Shaping an antibody interface around a basic loop of an integrase domain

An arginine on a basic loop is the most distinctive residue of this site, and both antibody chains reach for it. The target is an AP2-like DNA-binding integrase domain-containing protein from Actinomycetes, and the binder is an antibody Fv. All structures and effects described here come from computation, not experiment.

Target sequence: MKGSTFRRCACRNPETGKHYGQSCPKLSNKRHGVWNVRQELPADEDGNRRTFRRSGYASKTEAQADLDKVRALLAIPSDDDPEGRTRIGDLLASVAAKKEAIPDFEETKRRFRTGQSLTAHMTVSEWLDE

Starting binder: VH: QVQLVQSGAEVRKPGASVTVSCKTSGYTSDDDNVVWVRQAPGQGLEWMGVIDLYDGKTYFAQKFKGRVTLTRDTSTSTVFMELSSLRSDDTAIYYCAREVDADKSKDQVYAMVFWGQGTLVTVSS VL: DIVMTQSPLSLPVTPGEAASISCRSSQSLVDSKGDNALDWYLQKPGQSPQLLIYLASNRYTGVPHRFSGSGSGTEFTLKISRVEAEDVGVYYCMQSDVGYTFGQGTKVEIK

Predicted complex (target, then binder):
């Protein structure tokens, strides 16, 4: 499953009023734009494609740190465990939609291996321990 | 110590193409840029293009669009610059430079800290 | 396209004198983070260019304190407080906000 960090800006072409997107002439400057995370997720139960998306990172380092966390969680199920991959996909899709903190790896791994719900709400204490 | 080592001098006839390689040793950051700059005899520095080593995206000076191709081989830490449809006024020293985070105490400061030794390309009939 | 204009293009100096090099851009170089995307390079005779100053005013590691950069927006200055024989060469400003553009260069030489 593919994942990347990339920069995006809100610059508009003054002649058309449309966003430049990836054609923005300032994107040669690595300081321009904000960093984003995109990671393909396992499909849902119905086979629909899903993507973890998050924006607003001030630096590549911050974006990459979150991408690494997401990819670590995606690696918890084995390759021959499609139900497990769907469970992790459901978790990450919910985290993205709700703009929540990315779950702790060790706690998620523990819940996955013991069959506990992955989507149970974390306490404030669990968040602070991350 | 970081070094950028470029391929050797080249002689070409007008209309031909040339490829210059730039290999980095002693450095492994995957998010640097490699910038290509040339200098004609007795002239100043002229930017040609840049390749982002993280995603392979390229940007070119308008003058060189359509004639310059930049590629990378991440397994060998090497970048390649190809200039096609050569003319006599393409005779120059061609430099690669690595644009790196120059000041880790600040928020992502990029500058061309490391430069290759230069490659003389001579275009003559 | 951003145009970068340096002056003077030739600067003969006596050792121990101060030197000042001007660089002007055709548009503001204040980037998306609020910094001036302007660097200074020195090319000594027979050598590759070397970084002196980044983001208008910051000395790169190992650059002597006699070099200082200042300015913002469209006008920038490199000063050498006391020129030494080893400072001879061609000085370039370069913008990096939209692609890259070098100034024409300023040749500093001992008179």

Binder residues carry HC for the heavy chain or LC for the light chain, and residues without a prefix belong to the target. Numbering is sequential along each chain. The arginine, R31, forms salt bridges with LC D31 and LC D35, while K26, K30 and K60 pair with LC D97, HC D52 and HC D30, respectively. Each step mutates the reference, the best design so far, beginning with the starting binder.

Carrying HC Y54W + LC D35S + LC D97E, the binder is predicted to bind like the reference. In CDR-H2, tryptophan gives up the tyrosine's hydrogen bonds to T5 and Q64 and rests against T5, W35 and K60. Serine reduces a salt bridge with R31 to a hydrogen bond, while glutamate preserves the links to K26 and N29. Gains and losses may cancel, and the reference stays.

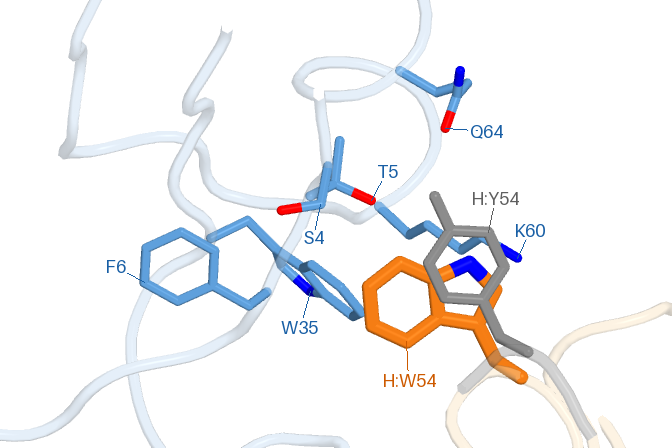
HC Y54W near T5, W35, K60 and Q64, with the old side chain gray, the new one orange and target residues blue. In every panel, a dashed line is a polar contact in that particular model; only those that persist from model to model count as bonds in the text.

For LC V98M, the predicted change in binding is negligible. Valine in CDR-L3 lies against P25 and K26, and methionine does the same. Either nonpolar side chain seems adequate for this helical patch, and valine stays.

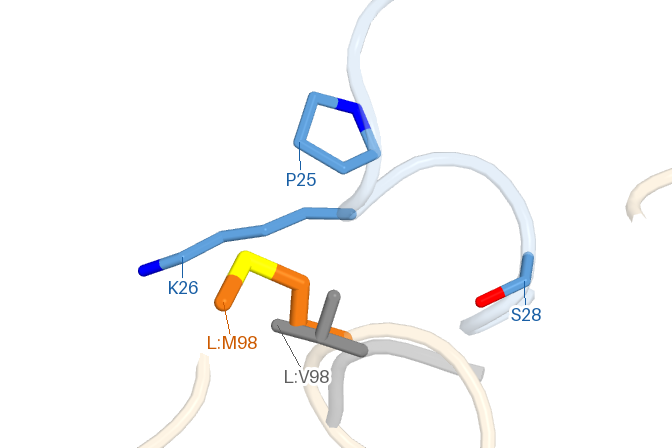
LC V98M beside P25, K26 and S28.

HC D107Y + HC Y110S + LC D31R is expected to disfavor complex formation strongly. In CDR-H3, HC D107 bonds to R31 through its backbone and HC Y110 covers K30. In CDR-L1, the mutation turns an acidic partner of R31 into a like charge. Repulsion and lost packing are plausible causes, but the variant has no reliable pose to examine and is dropped.

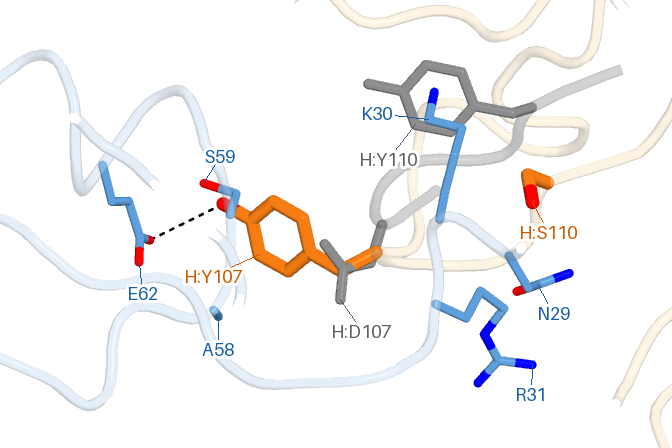
HC D107Y + HC Y110S near K30, R31, S59 and E62.

With HC D107E + LC D31W + LC Y100L, the modelled interface is far worse than that of the reference. Glutamate keeps the charge of HC D107, and LC Y100 only grazes S28 to begin with. Tryptophan cannot replace the salt bridge from LC D31 to R31, making it a suspect, although no mutation is isolated and the pose is uncertain. None is kept.

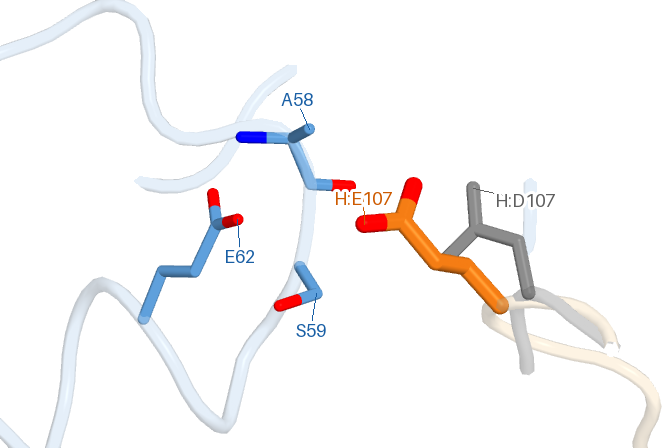
HC D107E near A58, S59 and E62, with the variant laid onto the reference pose.

Predicted affinity following LC V98N turns out lower, so valine remains. The variant cannot be placed with confidence. Since valine and methionine both serve here, the ring of P25 and the aliphatic stem of K26 probably prefer a nonpolar neighbor to an amide.

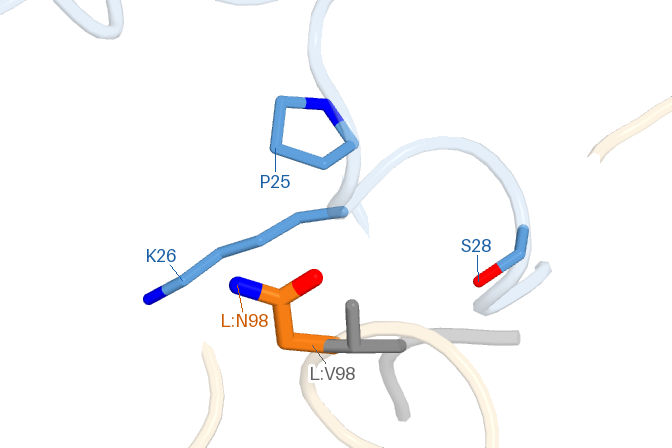
LC V98N beside P25, K26 and S28.

After HC D31N + LC S32Y, the binder is predicted to bind more tightly. In CDR-H1, asparagine retains the backbone bond to K30 and the packing on K60, and adds hydrogen bonds to both lysines. In CDR-L1, tyrosine trades serine's hydrogen bond to H32 for a broader contact across H32, G33 and V34. LC L55 also comes to rest on R31. Either mutation could supply the gain, and the pair enters the reference.

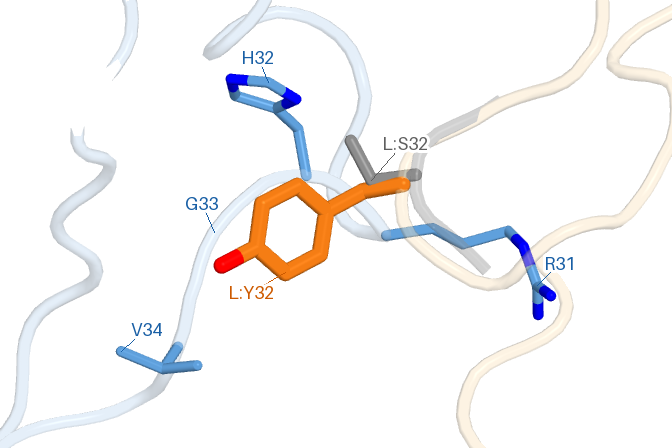
LC S32Y alongside R31, H32, G33 and V34.

Carrying HC Y54F + HC Y59F, the binder is expected to bind much as the reference does. Both CDR-H2 rings lose their hydroxyls. HC F54 forfeits the hydrogen bond to T5 but still leans on K60, and HC F59 still covers L27 and S28. Neither hydroxyl appears to contribute much, and the reference is unchanged.

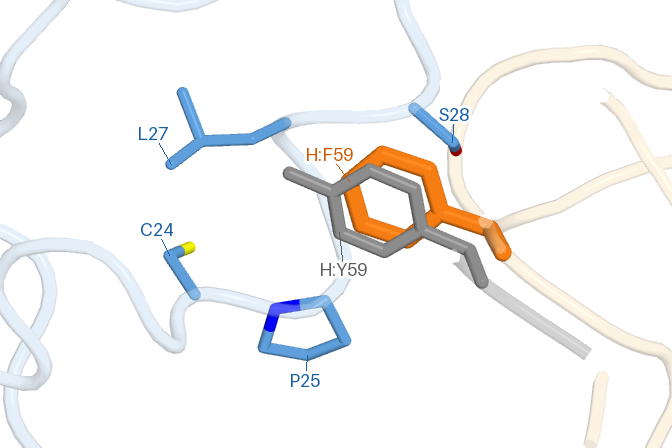
HC Y59F near C24, P25, L27 and S28.

The predicted change in binding for LC A37L is a large decrease. Alanine in CDR-L1 just reaches N29, and leucine brushes both N29 and R31. Around it, LC D31 stops packing on R31, LC Y32 on H32, and HC Q108 on S59. LC Y32 gains a bond to the R31 backbone, but LC K33 brings its positive charge close to that arginine. The extra bulk seems to disturb the arrangement around R31, so alanine stays.

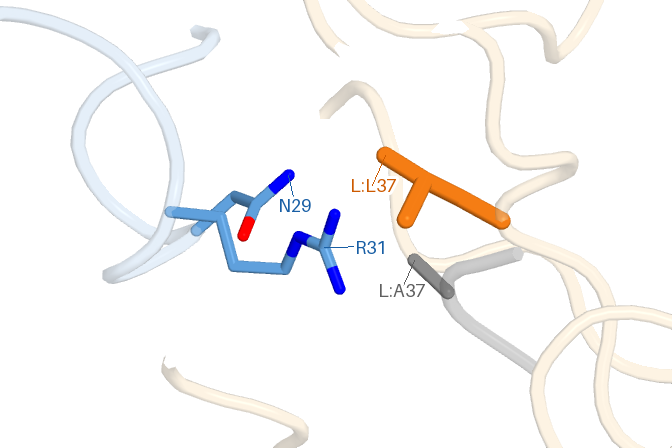
LC A37L beside N29 and R31.

LC G99M is predicted to leave complex formation unaffected. This CDR-L3 position bonds to S28 through its backbone, which methionine can also do. LC S96 gains a backbone bond to N29 as LC D97 loses its own bond to that residue, and HC N33 slips off K30. The exchange appears roughly even, and glycine is retained.

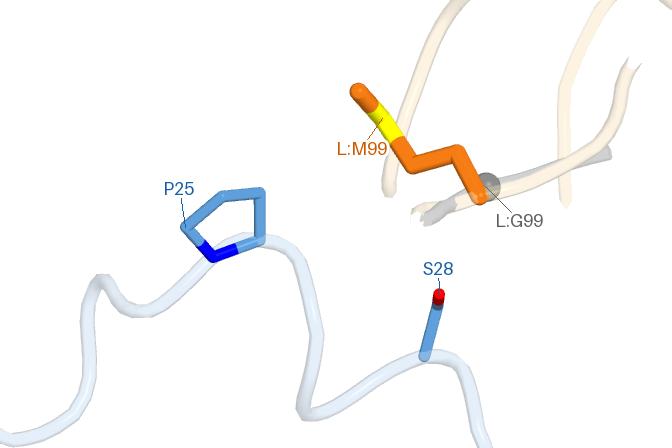
LC G99M near P25 and S28.

The computed interface for HC Y59E + LC S96G + LC G99N is much poorer than that of the reference, and all three are discarded. Glutamate puts a charge where an aromatic ring covers L27 and S28. The other two alter CDR-L3 where it skims N29 and bonds to S28. Losing the ring beside a leucine could be costly, but no dependable pose emerges and the causes cannot be separated.

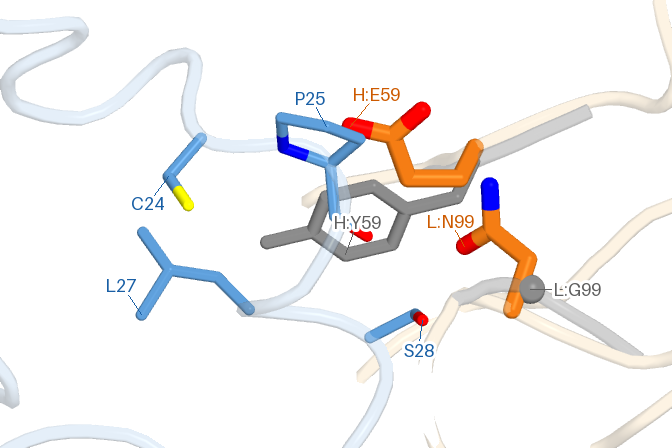
HC Y59E + LC G99N near P25, L27 and S28, with the variant laid onto the reference pose.

Affinity following LC G99S is predicted to be far lower, and glycine again stays. The backbone bond to S28 survives, but the binder shifts on the target and LC D97 loses its hydrogen bond to N29. Methionine is larger and loses that same bond without penalty, so neither size nor this contact explains the result.

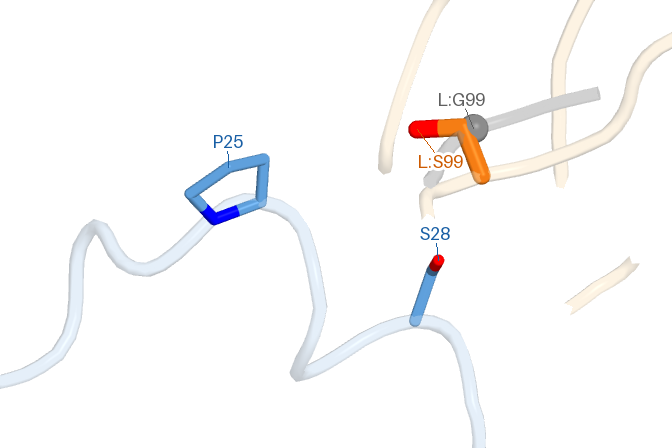
LC G99S near P25 and S28.

After HC Y54H, the binder is expected to hold the target more tightly. Tyrosine bonds to T5 and packs on K60. Histidine bonds to the T5 backbone and to K60 while nestling against T5, W35 and K60. Nearby, HC D52 gains a salt bridge with R7, and HC N33 a bond to the S28 backbone. Tryptophan offers similar packing without the hydrogen bonds, which suggests that a compact polar ring suits this spot by providing both. This variant becomes the reference.

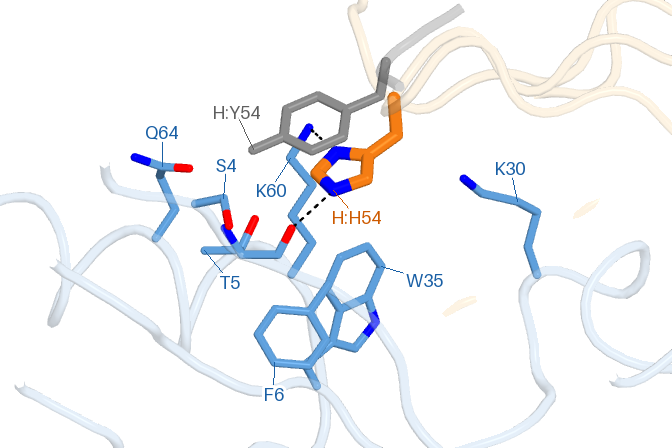
HC Y54H among T5, K30, W35, K60 and Q64.

Carrying HC H54Y + HC Q108G + LC Y32D, the binder is predicted to bind far worse than the reference. Tyrosine bonds to T5 and Q64 but gives up the packing on T5 and W35, and the recently gained links to R7 and S28 vanish. Glycine in CDR-H3 loses the backbone bond to R31 and the contact with S59. Aspartate bonds to H32 and the G33 backbone but no longer covers G33 and V34. LC D97 also stops packing on K26. The cost may be shared among these losses, and the reference stands.

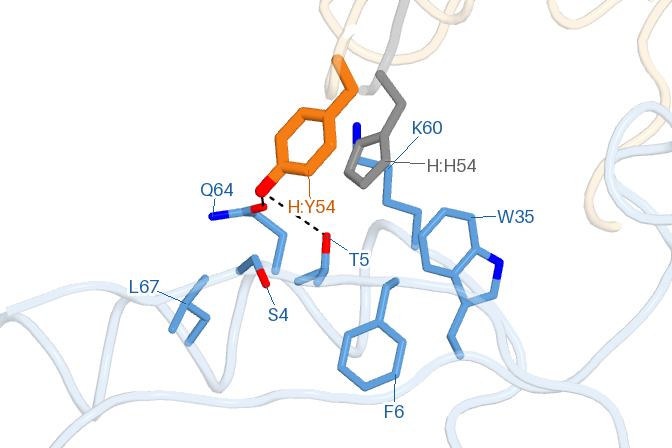
HC H54Y near T5, W35, K60 and Q64.

For HC K57R + HC D107P + LC D97V, the predicted change in binding is an increase. In CDR-H2, arginine keeps lysine's bond to the Q22 backbone and adds side-chain bonding and packing with that glutamine. Proline lacks the backbone bond that HC D107 makes to R31, though it may stiffen CDR-H3. Valine stays against K26 but surrenders the salt bridge and the bond to N29, and LC L55 leaves R31. These lost contacts appear dispensable in this combination. No mutation can be credited alone, and all three enter the reference.

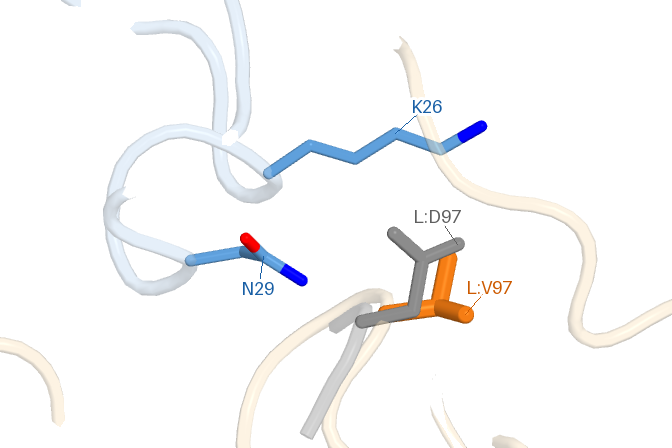
LC D97V beside K26 and N29.

HC Q108V + LC K33W is predicted to weigh heavily against complex formation. Valine keeps glutamine's contacts with R31 and S59 and adds packing on R31. Lysine in CDR-L1 only leans on R31, whereas tryptophan also bonds to its backbone and reaches V34 and A58. However, the binder shifts, and packing is lost between HC D52 and K30 and between HC H54 and T5. Local gains may come at the expense of CDR-H2, and neither mutation is kept.

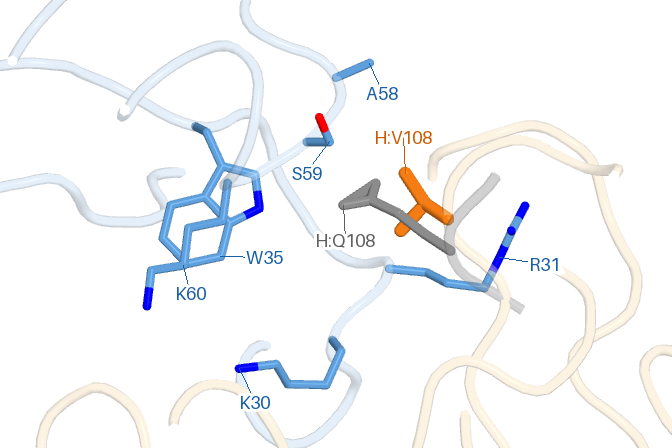
HC Q108V near K30, R31, A58 and S59.

The best design overall carries HC D31N + HC Y54H + HC K57R + HC D107P + LC S32Y + LC D97V. Its modelled interface is confident, and it is predicted to bind far better than the starting binder.

Final binder: VH: QVQLVQSGAEVRKPGASVTVSCKTSGYTSDNDNVVWVRQAPGQGLEWMGVIDLHDGRTYFAQKFKGRVTLTRDTSTSTVFMELSSLRSDDTAIYYCAREVDADKSKPQVYAMVFWGQGTLVTVSS VL: DIVMTQSPLSLPVTPGEAASISCRSSQSLVDYKGDNALDWYLQKPGQSPQLLIYLASNRYTGVPHRFSGSGSGTEFTLKISRVEAEDVGVYYCMQSVVGYTFGQGTKVEIK

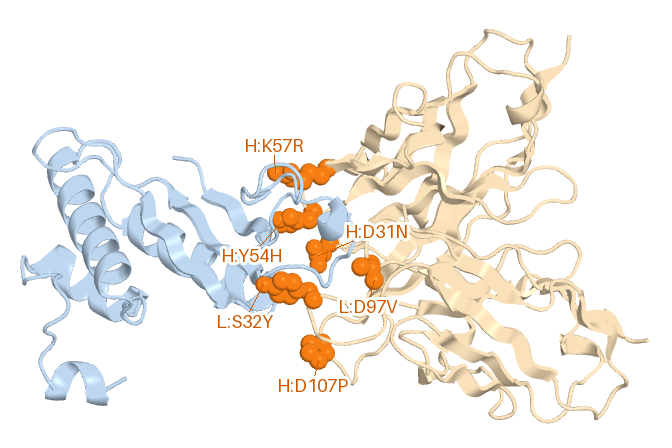
The whole final complex, with the target pale blue, the binder pale orange and the side chains that differ from the start as orange spheres.

The predictions favor a binder that meets the central basic residues with acids: LC D31 and LC D35 at R31, HC D52 at K30 and R7, and HC D30 at K60. Histidine at HC 54, against T5, W35 and K60, is the one gain traced to a single mutation. Asparagine at HC 31, arginine at HC 57 and tyrosine at LC 32 are favored as parts of combinations. Near the P25 to S28 helix, the models favor a ring at HC 59 and a nonpolar residue at LC 98, and they accept valine in place of an acid at LC 97. HC Y110 covers K30, and HC Q108 contacts R31 and S59.

The predictions argue against leucine at LC 37, asparagine at LC 98 and serine at LC 99. With less certainty, they also discourage replacing LC D31 or crowding R31 with bulk that shifts the binder on the target.